Side-chain replacements in a minibinder against YjdI

The target was the uncharacterized protein YjdI from Escherichia coli O157:H7.

Target sequence: MDQALLDGGYRCYTGEKIDVYFNTAICQHSGNCVRGNGKLFNLKRKPWIMPDEVDVATVVKVIDTCPSGALKYRHK

Starting minibinder sequence: SEGPSNAELIAAVPELISRLMPEDFDEEVEKMSEKEVEKEAKKIAKEILKKDGEYKKMAIHLLKTIRDVMKGKAKKLIERAIELLEAS

Co-folded model of the target and the binder:
Amino acid sequence: MDQALLDGGYRCYTGEKIDVYFNTAICQHSGNCVRGNGKLFNLKRKPWIMPDEVDVATVVKVIDTCPSGALKYRHK
Amino acid sequence: SEGPSNAELIAAVPELISRLMPEDFDEEVEKMSEKEVEKEAKKIAKEILKKDGEYKKMAIHLLKTIRDVMKGKAKKLIERAIELLEAS
Repeated sequence: MDQALLDGGYRCYTGEKIDVYFNTAICQHSGNCVRGNGKLFNLKRKPWIMPDEVDVATVVKVIDTCPSGALKYRHK
Repeated sequence: SEGPSNAELIAAVPELISRLMPEDFDEEVEKMSEKEVEKEAKKIAKEILKKDGEYKKMAIHLLKTIRDVMKGKAKKLIERAIELLEAS
């Protein structure tokens, strides 16, 4: 886990190869970054972010298109 | 229902998602009495009603979405919050 992100208010969603971090304080009107993948982001389950539902390249691509910084990732 | 997408909900009501989706919320609600569940449902509804009508619409859609993945008292709390919002 990346402690600096946790200290910054991000919640970690852990995968085998990649972790995804999400910060609600940053993401007030920046929904653009999460619309790219319904397998990665799905409000009909808990946890709602599951990094292992898509390949690592897809996680990176989706998050890299997010301009707000509300989503981060860390390779393992 | 096929209303707003995940992205639209996350953009509109991220605070509710962060409050209601973690398992610790469900665990806390399970410890509540019926009176405490009613009070919490009223508090959630009141906070939503302080916002504008578009926020209320999006919040109701989120609550209905997560209701289907909740169980026990947490599900009942969410159902009650929906009832309060739709009655107002």

All structures and effects on binding described here were computed, and none was tested by experiment.

1. S18D replaced a serine in the binder's second helix that lay against target Thr24 and hydrogen-bonded to it. Relative to the starting design, the predicted interaction became stronger. The aspartate still touched Thr24 and formed a salt bridge with target Arg11, a charge pairing that probably outweighed the loss of binder Leu20's backbone hydrogen bond to target Lys46. This mutant became the current lead.

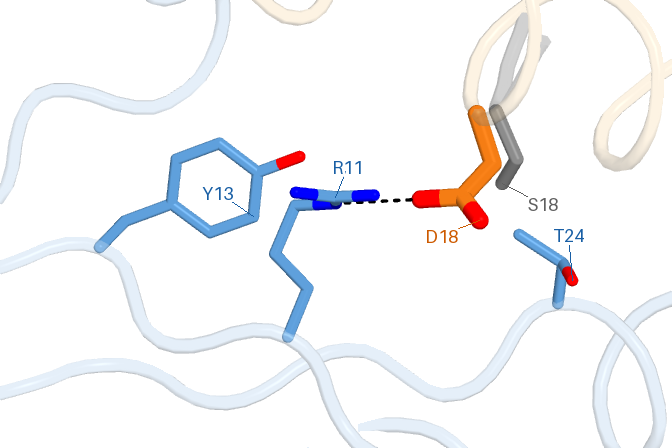
S18D, with the old side chain in gray, the new one in orange, and target Arg11, Tyr13 and Thr24 in blue. These views use one predicted model apiece and draw its polar contacts as dashes; a bond that most other predictions lack is treated as absent in the text.

2. E23P replaced a loop glutamate that only grazed target Lys46. Binding was expected to decrease slightly relative to the current lead, which was retained. The proline found no steady partner, and a new salt bridge between binder Asp24 and target Arg11 brought no net benefit.

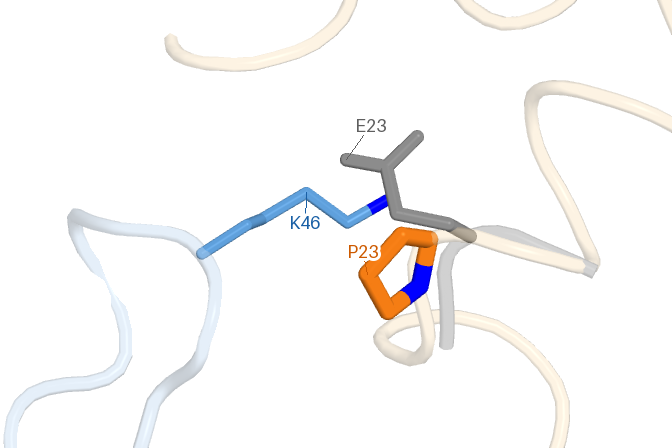
E23P beside target Lys46.

3. I78V shortened a sixth-helix residue that had no lasting contact with YjdI. Recognition was predicted to continue essentially unaltered, and the replacement was not kept. The valine also lay outside the interface, where one methyl group presumably mattered little.

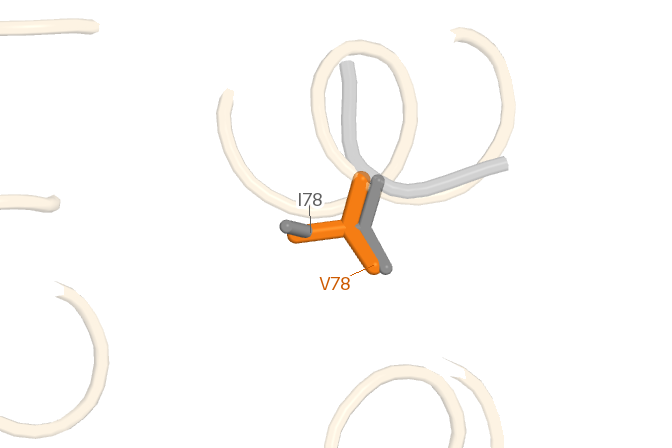
I78V, with no target residue near enough to draw.

4. N6Q lengthened a first-helix asparagine that rested on target Leu43. It was a computed gain for binding and joined the current lead. The glutamine touched target Asn42 and Leu43, hydrogen-bonding to the former and to the backbone of the latter. Its extra methylene probably brought the amide within reach of both.

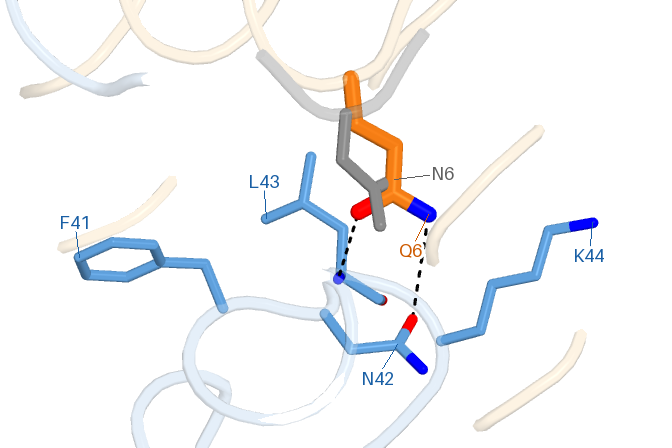
N6Q with target Phe41, Asn42, Leu43 and Lys44.

5. I17V, T65L and M70S were combined. Binder Ile17 had lain against target Leu43 and Trp48, Thr65 against target Lys44, and Met70 marginally against target Lys46. The combination weakened the modeled interaction and was dropped. Val17 kept both partners, Leu65 met Leu43, and Ser70 hydrogen-bonded to Lys46, but binder Leu9 lost Leu43 and binder Pro14 lost target Phe22 and Cys27. Looser nonpolar packing may have been responsible, though no single replacement could be blamed.

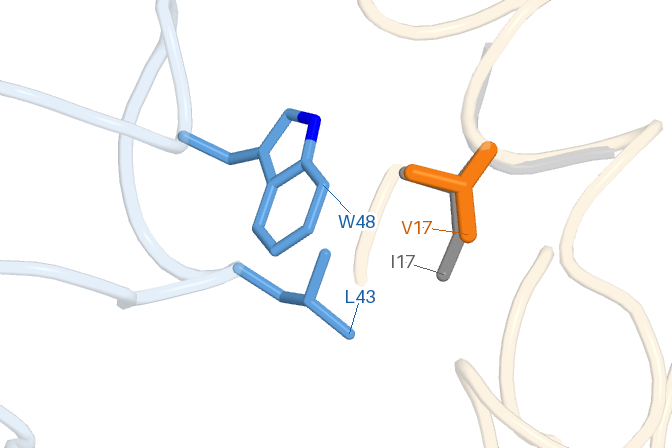
I17V from this triple mutant, with target Leu43 and Trp48.

6. Q6F, P14L and E15L altered the glutamine bonded to target Asn42 and Leu43, a proline nestled among target Phe22, Thr24, Cys27 and Gln28, and a glutamate that skimmed Thr24 and Gln28. This mutant was predicted to bind far less well than the current lead and was discarded. It could not be placed reliably on the target, so its contacts were unknown. Losing the amide's hydrogen bonds and crowding the proline's site were both plausible causes.

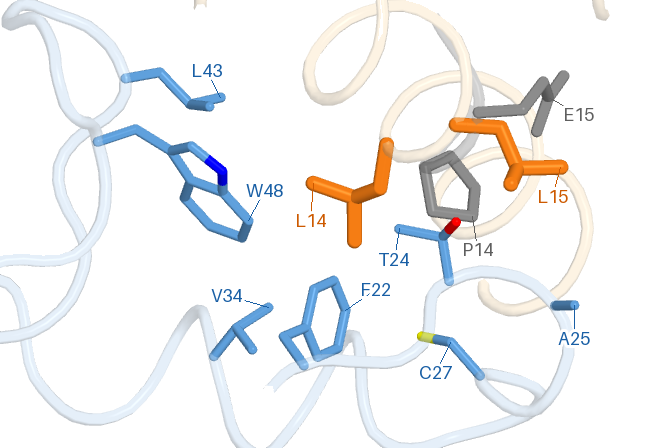
P14L and E15L, with target residues including Phe22, Thr24 and Cys27.

7. E23P was tried again, now alongside binder Gln6, at the glutamate that brushed target Lys46. Relative to the current lead, it made the predicted interaction slightly weaker and was set aside. The proline again lacked a steady partner, and binder Met21 lost its backbone hydrogen bond to Lys46. Consecutive prolines at binder positions 22 and 23 may have constrained the loop unfavorably.

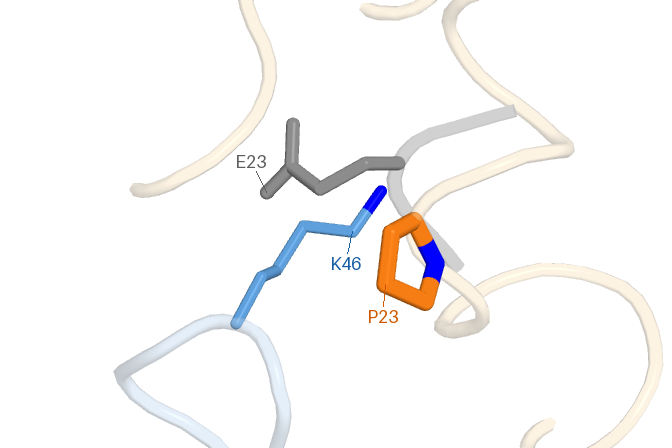
E23P in the Gln6-containing binder, beside target Lys46.

8. E15D, T65I and I78V changed, respectively, a glutamate at the fringe of target Thr24 and Gln28, the threonine against target Lys44, and an isoleucine outside the interface. Binding was expected to decrease, so the current lead stood. Ile65 reached target Leu43 as well as Lys44, while Asp15 and Val78 made little or no contact. Binder Gln6 traded its hydrogen bond to target Asn42 for one to the backbone of target Phe41, and binder Pro14 lost target Phe22, suggesting a less favorable overall fit.

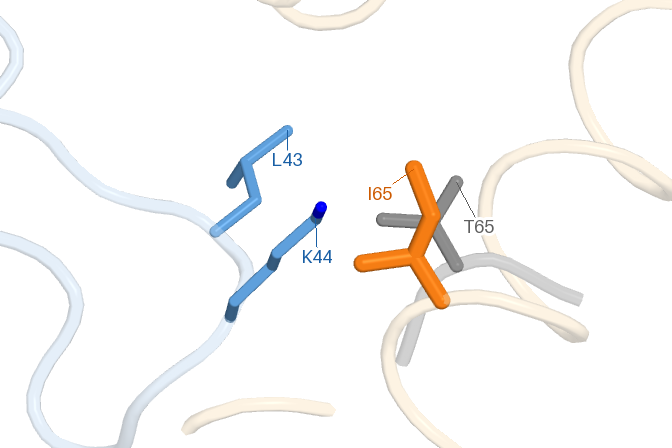
T65I with target Leu43 and Lys44.

9. I17V alone trimmed the isoleucine lying against target Leu43 and Trp48. It was a predicted loss for binding and was not adopted. Valine kept both partners, but binder Pro14 parted from target Phe22, and new salt bridges to target Arg35 and Lys44 did not compensate. In this version of the binder, the extra methyl group may have helped seat the second helix.

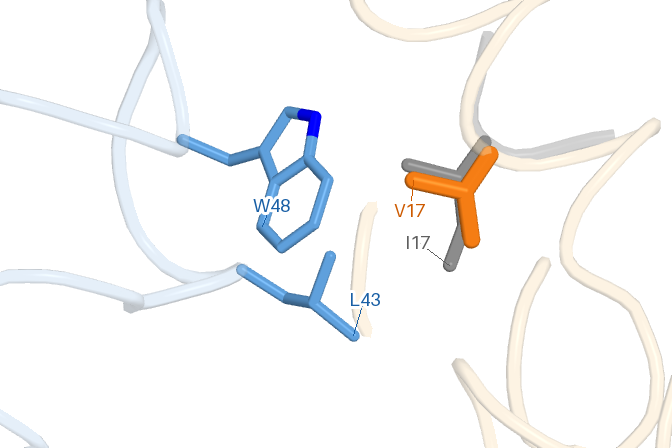
I17V as a single replacement, with target Leu43 and Trp48.

10. I17L, M21F and V69Q changed three nonpolar residues. Binder Ile17 and Met21 had shared target Leu43 and Trp48, Met21 had also engaged target Lys46, and binder Val69 had lain along target Lys44, Arg45 and Lys46. Together the replacements greatly weakened the computed interaction and were rejected. Leu17 lost Leu43, Phe21 kept its packing partners but not the backbone hydrogen bond to Lys46, and Gln69 bonded to the backbone of Lys44. The reshaped side chains perhaps displaced the second helix, since binder Pro14 also left target Phe22 and Cys27.

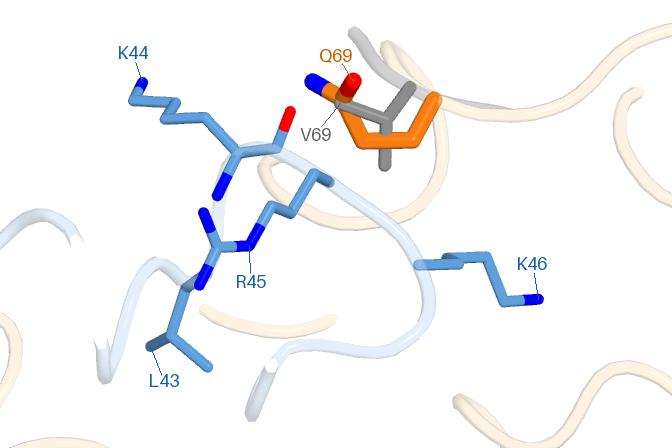
V69Q with target Leu43, Lys44, Arg45 and Lys46.

11. P22G, E23P and T65L replaced a loop proline resting on target Arg11, the glutamate near target Lys46, and the threonine against target Lys44. This mutant outperformed the current lead in predicted binding and took its place. Gly22 made only glancing contacts, Pro23 settled against target Arg11 and Tyr13, and Leu65 spanned target Leu43 and Lys44. Binder Asp18 gained a hydrogen bond to Tyr13 and contact with target Phe22. Glycine's backbone freedom may have let the previously unhelpful Pro23 reach the target, although the three contributions were not separated.

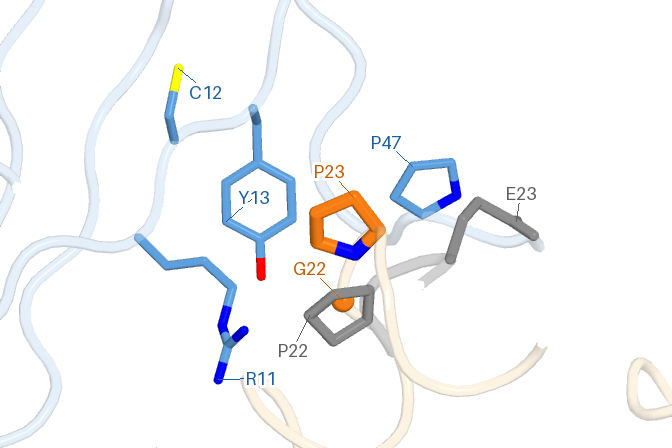
P22G and E23P with target Arg11, Cys12, Tyr13 and Pro47, the earlier binder superimposed on the new pose.

12. E2P replaced a glutamate near the binder's amino terminus that had no steady target partner. Relative to the current lead, it made the modeled interaction stronger and was carried forward. The proline had no steady partner either, and the contacts did not explain the gain.

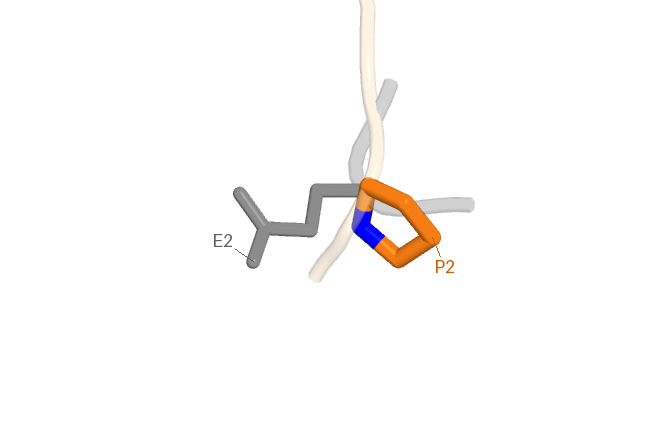
E2P, with no target residue within drawing distance.

13. I17V was revisited in the binder with the remodeled loop, where the isoleucine still met target Leu43 and Trp48. Binding was expected to stay about level with the current lead, which kept Ile17. Valine again held both partners, and this time binder Pro14 was not dislodged from target Phe22. The cost of the smaller side chain apparently depended on the surrounding sequence.

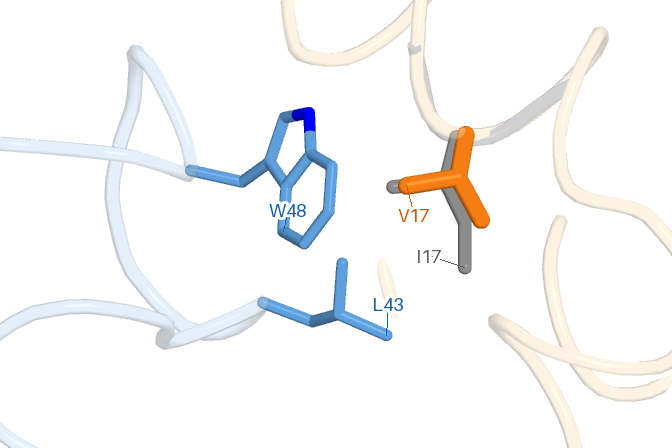
I17V in the binder with the remodeled loop, beside target Leu43 and Trp48.

14. M21S removed a methionine that contacted target Leu43, Lys46 and Trp48 and shared a backbone-to-backbone hydrogen bond with Trp48. Recognition was predicted to deteriorate, and the methionine stayed. Serine preserved the bond and the contact with Trp48 but no longer reached Leu43 or Lys46, suggesting that the long nonpolar side chain mattered in its own right.

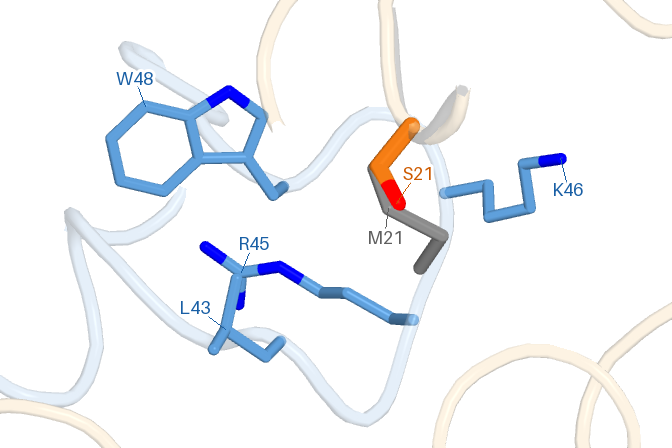
M21S with target Leu43, Arg45, Lys46 and Trp48.

15. P23L exchanged the proline seated on target Arg11 and Tyr13. It was a large computed loss for binding and was discarded. Leucine only grazed Arg11, and binder Asp18 also lost its packing against that arginine. In this loop, the proline ring probably supplied both a fitting surface and a useful backbone restraint.

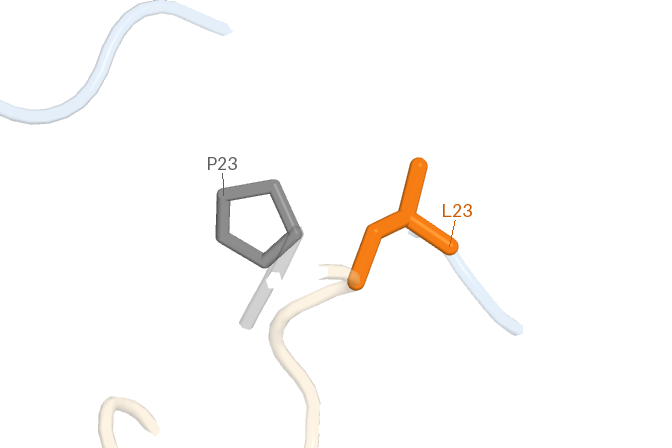
P23L, with the earlier binder superimposed on the new pose and no target residue near enough to draw.

16. G22L added a side chain where glycine had lightly brushed target Tyr13, Pro47 and Trp48. The replacement sharply weakened the predicted interaction and was not kept. Leucine leaned on target Arg11, as proline had at this position, while binder Asp18 lost packing against Arg11 and target Phe22. A side chain here may have obstructed the close approach that glycine allowed.

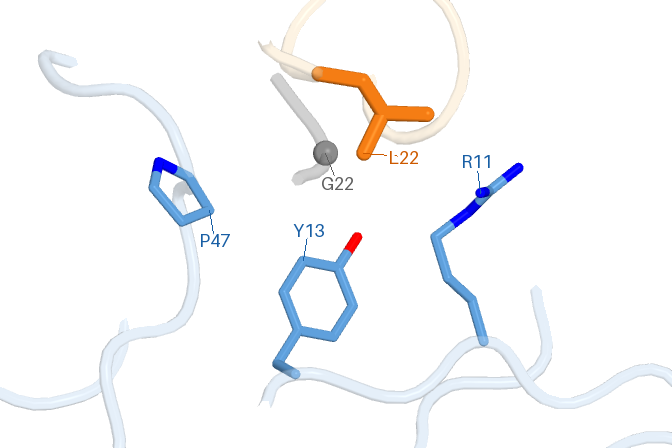
G22L with target Arg11, Tyr13 and Pro47.

17. I17V, L20I and E34D altered the isoleucine on target Leu43 and Trp48, a leucine scarcely touching target Lys46, and a fourth-helix glutamate outside the interface. The mutant fell short of the current lead in modeled binding and was dropped. Val17 kept its partners, Ile20 made a backbone hydrogen bond to Lys46, and Asp34 remained unengaged. Binder Gln6 and Met70 lost packing against target Asn42 and Lys46, respectively. Because I17V alone had been about neutral in this lead, the other replacements or the combination probably bore the cost.

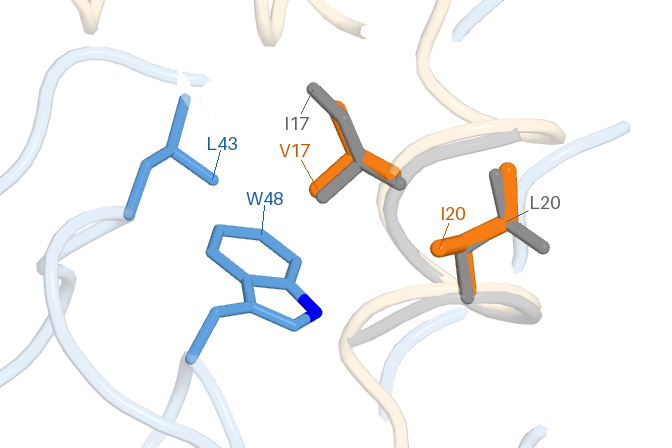
I17V and L20I with target Leu43 and Trp48.

18. D18A removed the aspartate that paired with target Arg11, hydrogen-bonded to target Tyr13, and touched target Phe22 and Thr24. Relative to the current lead, it made the predicted interaction far weaker, so Asp18 remained. Alanine managed only contact with Thr24 and a backbone hydrogen bond to Arg11, while binder Met21 lost its backbone bond to target Trp48. The carboxylate appeared to anchor this part of the interface.

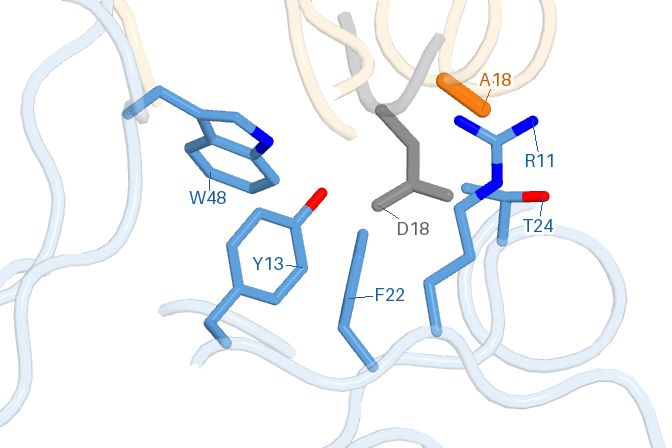
D18A with target Arg11, Tyr13, Phe22, Thr24 and Trp48.

The best design carried E2P, N6Q, S18D, P22G, E23P and T65L. Its interface was modeled with confidence, and it was predicted to bind far better than the starting design.

Final sequence: SPGPSQAELIAAVPELIDRLMGPDFDEEVEKMSEKEVEKEAKKIAKEILKKDGEYKKMAIHLLKLIRDVMKGKAKKLIERAIELLEAS

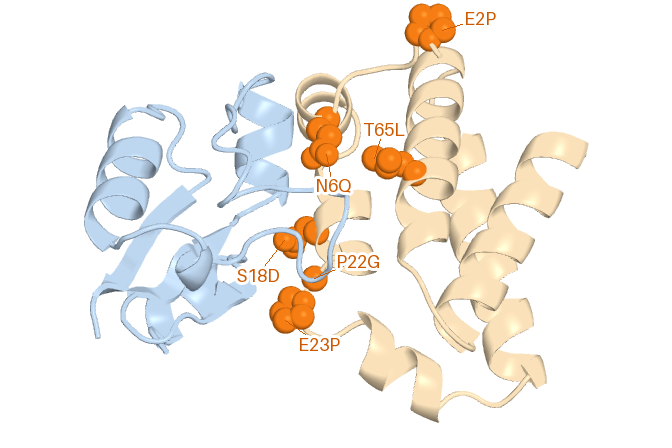
The final complex, with the target in pale blue, the binder in pale orange, and side chains that differ from the start as orange spheres.

The predictions favored a binder that combined nonpolar cover of target Leu43 and Trp48 with well-placed polar groups. Aspartate at binder position 18, engaging target Arg11 and Tyr13, was preferred to serine or alanine. Glutamine at position 6 reached target Asn42 and the Leu43 backbone where asparagine did not. The nonpolar patch was best served by a long methionine at binder position 21 and isoleucine at 17, with valine tolerated there in only one setting. Binder Leu65 added to that cover, though its benefit was never isolated. In the loop facing target Arg11 and Tyr13, the models favored glycine at 22 followed by proline at 23, and they preferred proline at 2 for no evident reason.

The predictions argued against removing the binder's carboxylate at 18, shortening Met21 to serine, or placing leucine at 22 or 23, and more mildly against consecutive prolines there. Combined changes that added bulk at positions 6, 14 and 15, or reshaped 17, 21 and 69, were also strongly disfavored.